Designing a nanobody against a strand and helix of a MoaD/ThiS family protein

An exposed beta strand needs partners for its backbone hydrogen bonds, while the nonpolar side chains between it and a neighboring helix need cover that does not strand nearby glutamates away from water. That is the chemical problem at this site on a MoaD/ThiS family protein from Chloroflexota. All structures and binding effects here come from a computational model, not from measurement.

Target: MTVRFTGELRSLAGQGSMLLSLEEGATLRDAIVAAGELASPAFAEQAIRPFLEGKPGVPLLLLNRRLCSGSELDRMVGEGDVVAFVLPMEGG

Starting nanobody: EVQLVESGGGLVQPGGSLRLSCTTSTSLFDFPILGWYRQAPGKQRELVASITPRGVRQYADSMKGRFTISRDNARNTVFLEMNNLTTEDTAVYYCNAAEDIPDYGRVNYWGQGTQVTVSS

Numbering is sequential along each chain, not an antibody scheme. At the start, binder R57 and Y59 in CDR2 pair their backbones with target S21 and L19. Binder Q58 hydrogen bonds to target Q15 and lies against M18 and L38. Binder I33 and T52 also meet target L38, while D100 and R106 in CDR3 rest on target P41. Every change is in the binder, and each mutant is built on and compared with the running best.

Mutant 1 combines P53R, G55R, V56I and V107I, and predicted binding is about the same. I56 keeps valine's contacts with target L22 and A34 but loses L20, and the other new side chains find no lasting partner. The starting design remains the running best.

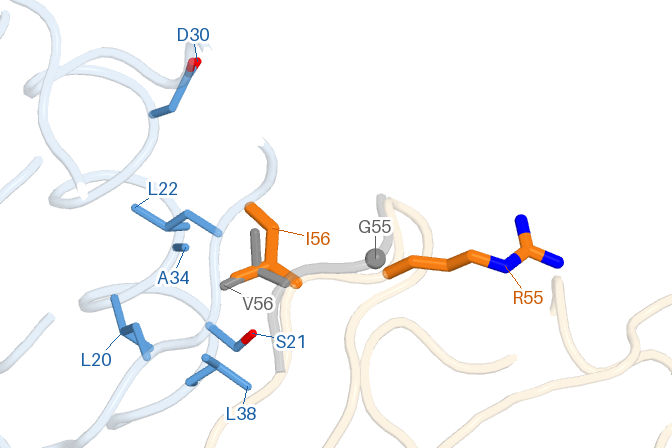
V56I and G55R, with old side chains gray, new ones orange, and target L20, S21, L22, D30, A34 and L38 blue. The close-ups each come from a single predicted structure, whose polar contacts are dashed; the discussion ignores those that don't recur across predictions.

Mutant 2, G55H with R57F, is predicted to impair binding severely. Binder G55 had grazed target S21 and R57 had paired with its backbone, but now no reliable complex emerges. Two bulky rings may crowd the strand pairing.

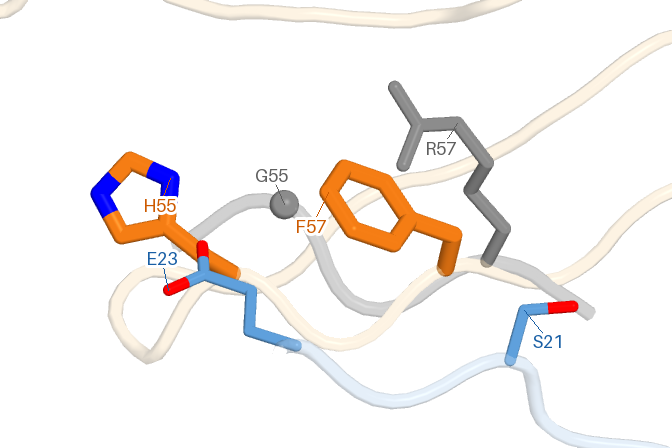
R57F and G55H beside target S21 and E23.

Mutant 3 carries P53G and Y59R, and predicted affinity rises sharply. R59 keeps the backbone bond to target L19, and adds packing on L19, a hydrogen bond to S21 and a salt bridge with E79. G53 has no steady contact, so the likelier contributor is arginine, whose long stem and charged tip suit this mixed surface. Both changes carry forward.

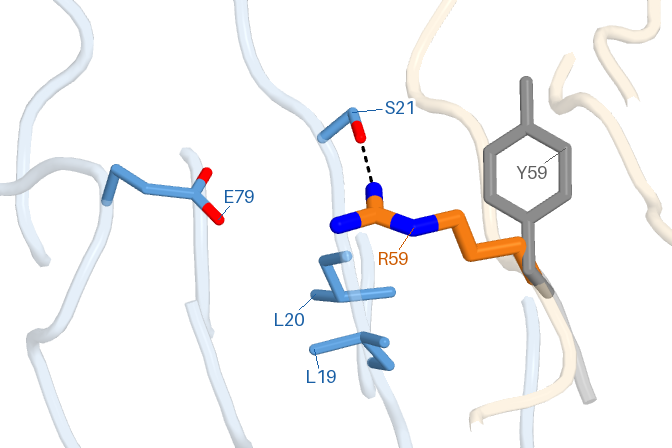
Y59R with target L19, L20, S21 and E79.

With R57K and R59Y, mutant 4 underperforms badly in silico. Both backbone bonds survive, but tyrosine merely leans on target S21, giving up arginine's salt bridge, side-chain hydrogen bond and L19 packing. Binder V56 also loses target L20. Strand pairing alone apparently cannot preserve the gain.

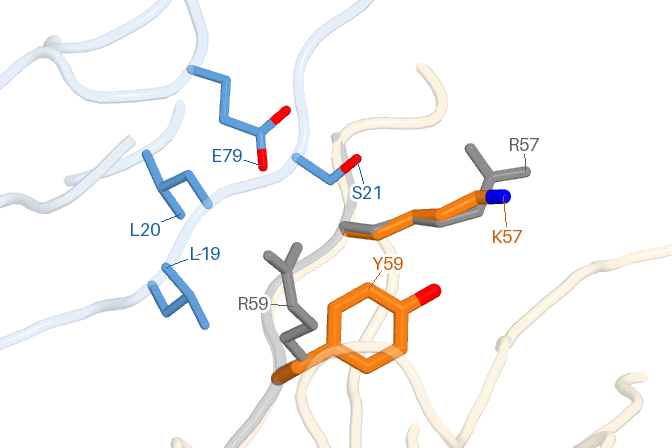
R59Y and R57K facing target L19, L20, S21 and E79.

Mutant 5 makes S50L, T52V, R57N and R59Y, and the predicted effect is strongly negative. The nanobody cannot be placed with confidence. The changes affect both the strand pairing and the residues beside target L38, so none can be singled out.

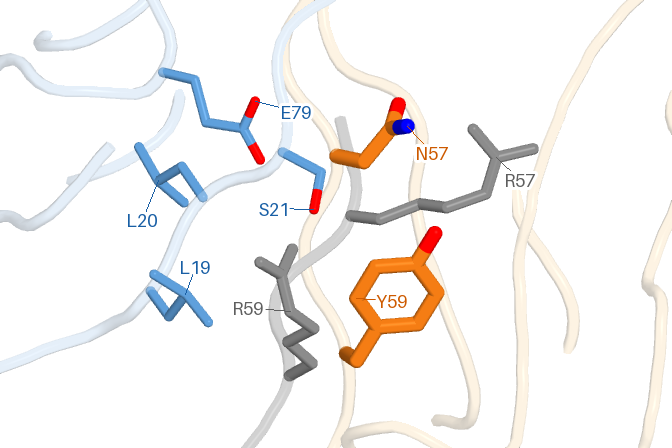
R57N and R59Y near target L19, L20, S21 and E79.

Mutant 6, Y104Q with G105S, is predicted to improve binding. Where tyrosine had no steady partner, Q104 lies against target P41 and E45 and hydrogen bonds to Q46, while S105 brushes P41. CDR3 seems to gain a foothold on this helical stretch, and both changes join the running best.

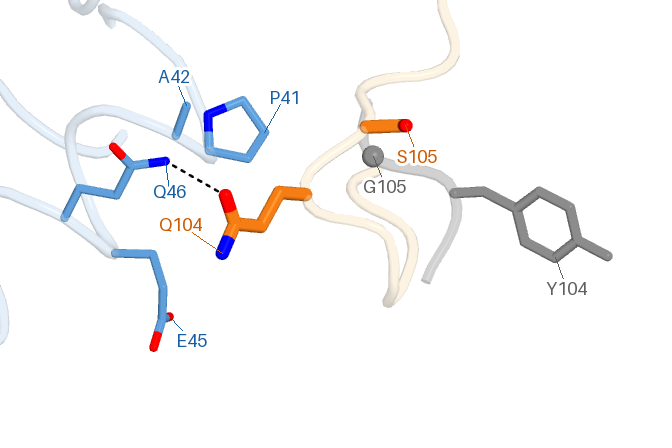
Y104Q and G105S with target P41, A42, E45 and Q46, the old binder laid onto the new pose.

In mutant 7, R54Q and G55D make predicted binding much weaker. The old residues had only marginal contacts, yet the mutant has no dependable placement. Removing a positive charge and adding a negative one may be costly near acidic target residues such as E23.

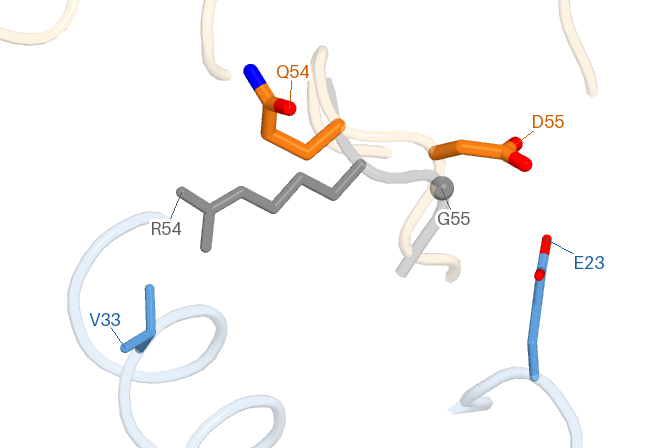
R54Q and G55D overlaid on the earlier pose, with target E23 and V33.

Mutant 8 pairs I33D with Q58V, and predicted affinity falls steeply. Binder I33 had covered target E37 and L38, and Q58 had bonded to Q15 while touching M18, L20 and L38. No convincing complex remains. Aspartate plausibly repels target E37, and valine cannot supply glutamine's hydrogen bond.

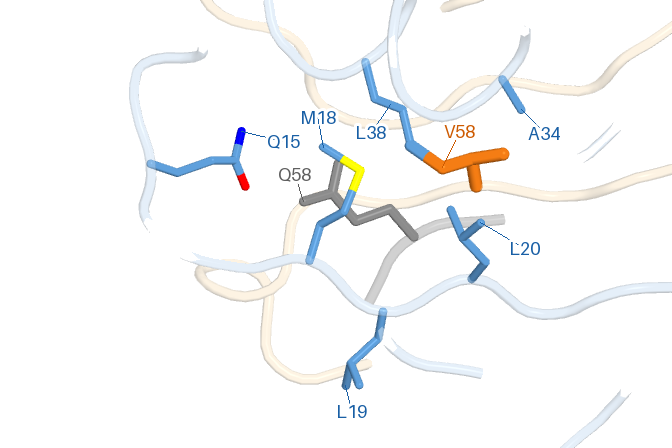
Q58V among target Q15, M18, L19, L20, A34 and L38.

T52L and R59I give mutant 9 a strongly negative predicted effect. Its binding geometry is uncertain, but leucine may be too large for threonine's place against target L38, and isoleucine lacks the charged tip that reached target S21 and E79.

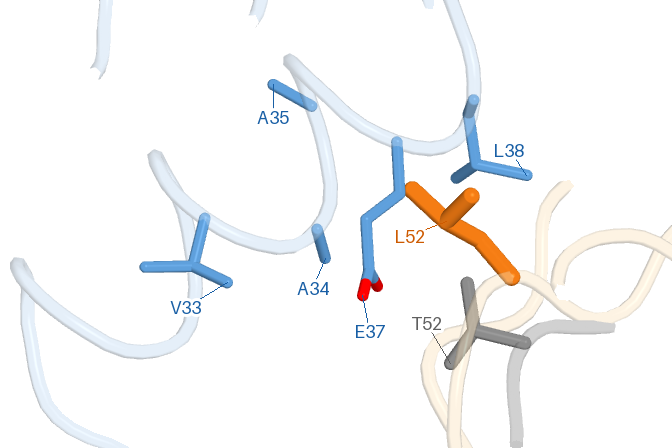
T52L overlaid on the earlier pose, with target V33, A34, A35, E37 and L38.

Mutant 10, T52K with R59K, also underperforms by a wide margin in silico, without a trustworthy complex. Keeping a positive charge at binder 59 is not enough here, though a lysine forced against target L38 from position 52 could explain the loss by itself.

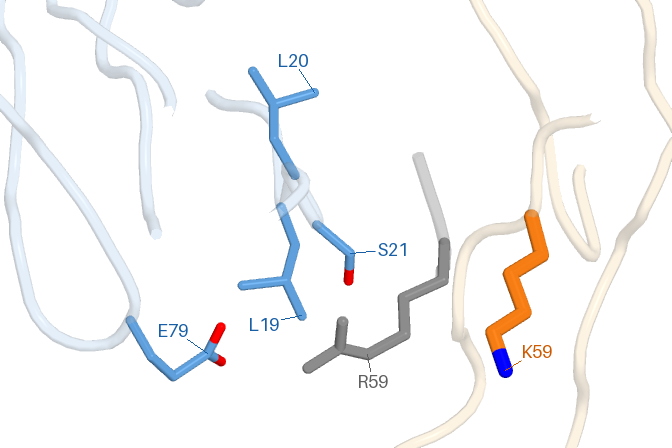
R59K overlaid on the earlier pose, with target L19, L20, S21 and E79.

Mutant 11 introduces S50M and R59S, and predicted binding is far weaker. Methionine turns a glancing contact with target L38 into packing, but S59 retains only the backbone bond to L19, and binder Q58 loses target L20. The added nonpolar contact does not appear to make up for arginine's side chain.

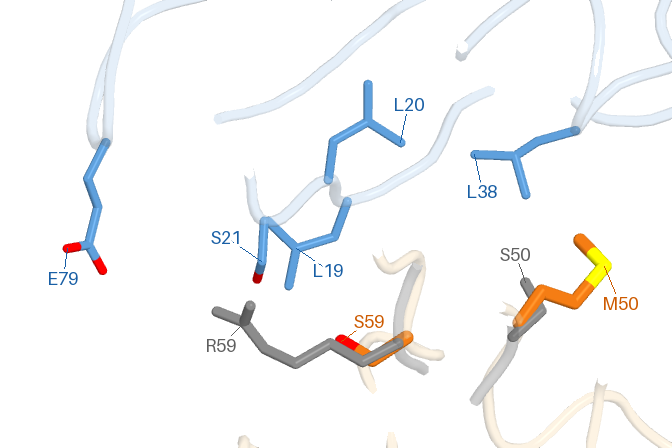
R59S and S50M with target L19, L20, S21, L38 and E79.

In mutant 12, S105E and R106N are predicted to impair binding greatly. Binder R106 had bonded to the backbone of target E37 and rested on P41, and now the model finds no reliable arrangement. Asparagine is probably too short for that job, and glutamate adds negative charge near an acidic surface.

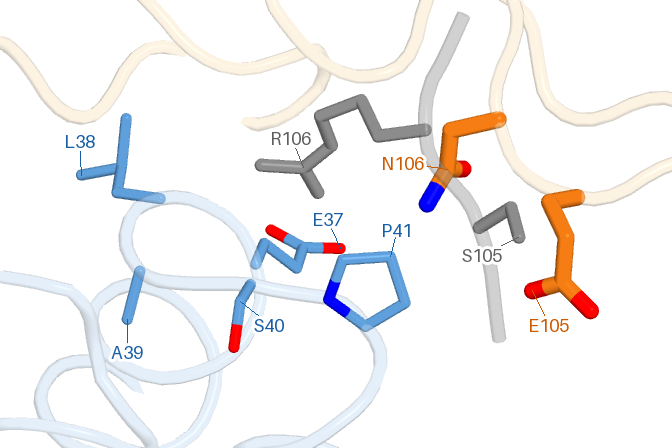
R106N and S105E overlaid on the earlier pose, with target E37 through P41.

Mutant 13 combines I33V, G55R, Q104G and V107I, and predicted affinity falls a long way. No placement is convincing. G55R and V107I were tolerated in mutant 1, so losing the side chain that met target P41, E45 and Q46 is a reasonable suspect, though it is not isolated.

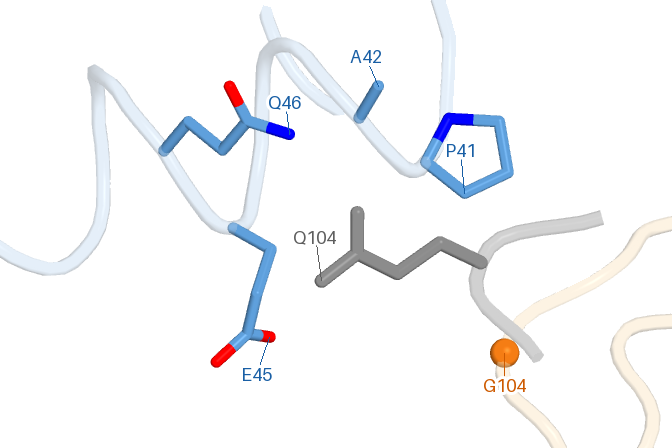
Q104G overlaid on the earlier pose, with target P41, A42, E45 and Q46.

Mutant 14, I33V with Q104Y, outperforms the running best in silico. Binder V33 keeps target L38 but releases E37, and binder V56 and Q58 lose target L20. Y104 lies on target P41 and E45, hydrogen bonding to E45 where glutamine had bonded to Q46. Tyrosine made no steady contact here before mutant 6, so its usefulness may depend on neighbors such as binder S105. Both changes are kept.

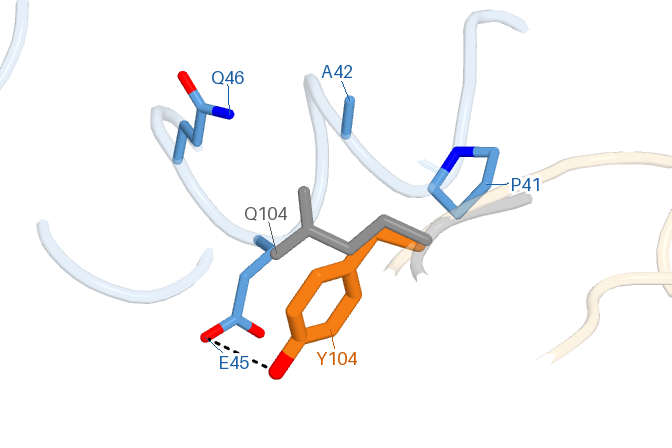
Q104Y beside target P41, A42, E45 and Q46.

Mutant 15 carries D30N, R57K, R59Y and S105G, and the predicted effect is negative. Binder position 30 stays out of contact, while 59 loses its packing on target L19 and its bond to S21. Binder K64 replaces D61 against L19. Y104 loses target P41 and its bond to E45, which fits the idea that S105 helps position the ring.

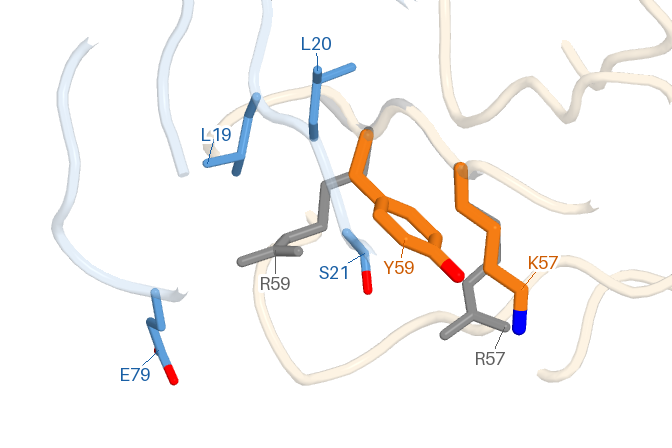
R59Y and R57K alongside target L19, L20, S21 and E79.

With P32T, V56S, R57K and I101T, mutant 16 shows stronger predicted binding. T32 gains contact with target E37, and binder R106 adds a hydrogen bond to the backbone of target A39. K57 preserves the strand pairing, T101 stays clear of the target, and S56 only skims target L22 and A34, where valine had packed. Gains along the helix may outweigh that looser fit. All four changes carry forward.

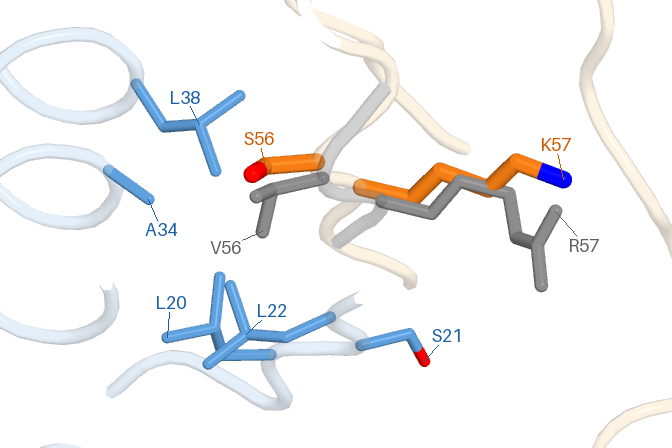
V56S and R57K with target L20, S21, L22, A34 and L38.

Mutant 17 makes Q58N and R59Y, and predicted affinity falls sharply. N58 still touches target M18 and L38 but loses the bond to Q15, presumably because it is a carbon shorter. Y59 keeps the backbone bond to target L19 without arginine's packing. Either loss could matter.

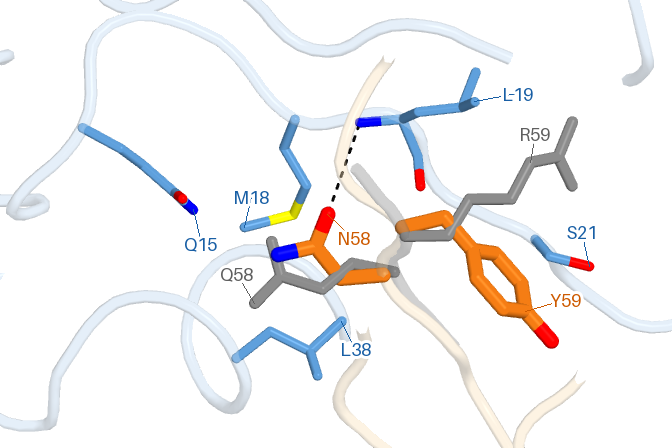
Q58N and R59Y with target Q15, M18, L19, S21 and L38.

Mutant 18, R54E with S56G, is predicted to impair binding severely, and no dependable complex forms. Both old residues touched the target only lightly, so contacts explain little. Glutamate may be repelled by target E23, echoing mutant 7, and glycine may loosen the loop.

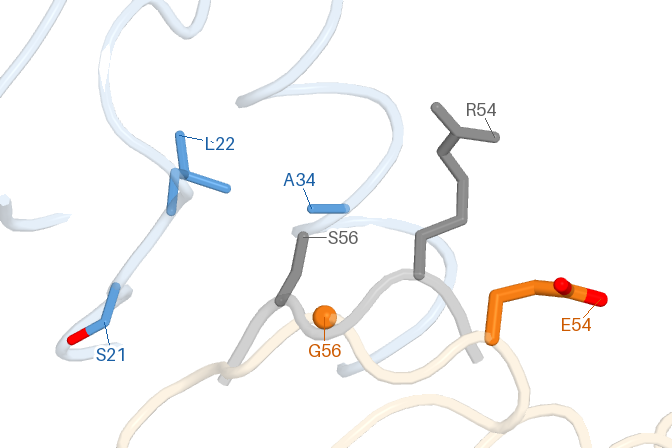
R54E and S56G overlaid on the earlier pose, with target S21, L22 and A34.

Mutant 19 pairs T32Y with T52H and underperforms heavily in silico. The threonines had sat against target E37 and L38, and their replacements leave the binding geometry unresolved. The rings may be too large to fit so near the helix.

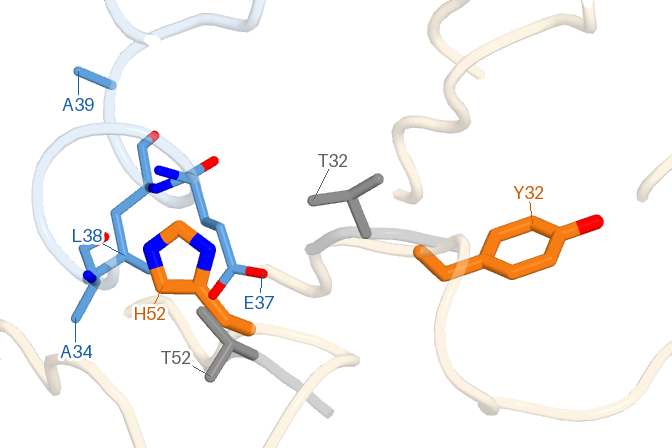
T52H and T32Y overlaid on the earlier pose, with target A34, E37, L38 and A39.

The best design overall is mutant 16, with far stronger predicted binding than the start and a confidently modelled interface. Its net changes are P32T, I33V, P53G, V56S, R57K, Y59R, I101T and G105S.

Final nanobody: EVQLVESGGGLVQPGGSLRLSCTTSTSLFDFTVLGWYRQAPGKQRELVASITGRGSKQRADSMKGRFTISRDNARNTVFLEMNNLTTEDTAVYYCNAAEDTPDYSRVNYWGQGTQVTVSS

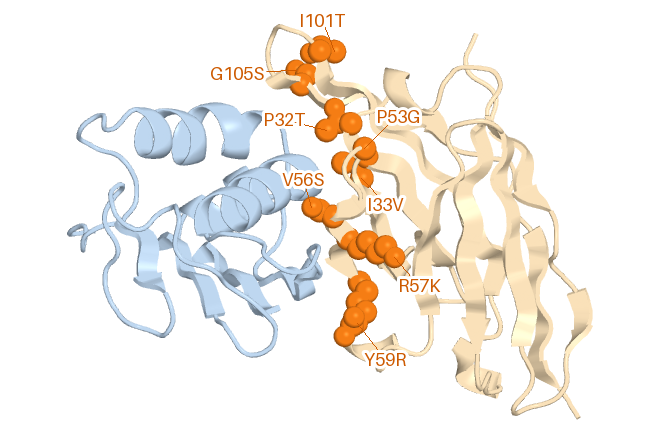
The final complex, with the target pale blue, the binder pale orange, and side chains that differ from the start as orange spheres.

Along the target strand, the predictions favor backbone pairing from binder positions 57 and 59 to S21 and L19. Arginine or lysine serves at 57, and glutamine at 58 reaches target Q15 while covering M18 and L38. Arginine is favored at 59: every mutant replacing it fares worse, although each has other changes too. Its packing on target L19 persists in the final design, whereas its bonds to E79 and S21 do not.

On the helical side, the predictions favor compact binder residues against target E37 and L38, namely threonine at 32 and 52 and valine or isoleucine at 33. Around target P41, they favor keeping binder D100, an arginine at 106 to bond with the backbone of target E37 through A39, and a tyrosine or glutamine at 104 that can both pack and hydrogen bond, with serine beside it. Judging from combined changes, the things to avoid are bulky residues at binder 52, shorter side chains at 58 or 106, glycine at 104, and new negative charges at 33, 54, 55 or 105.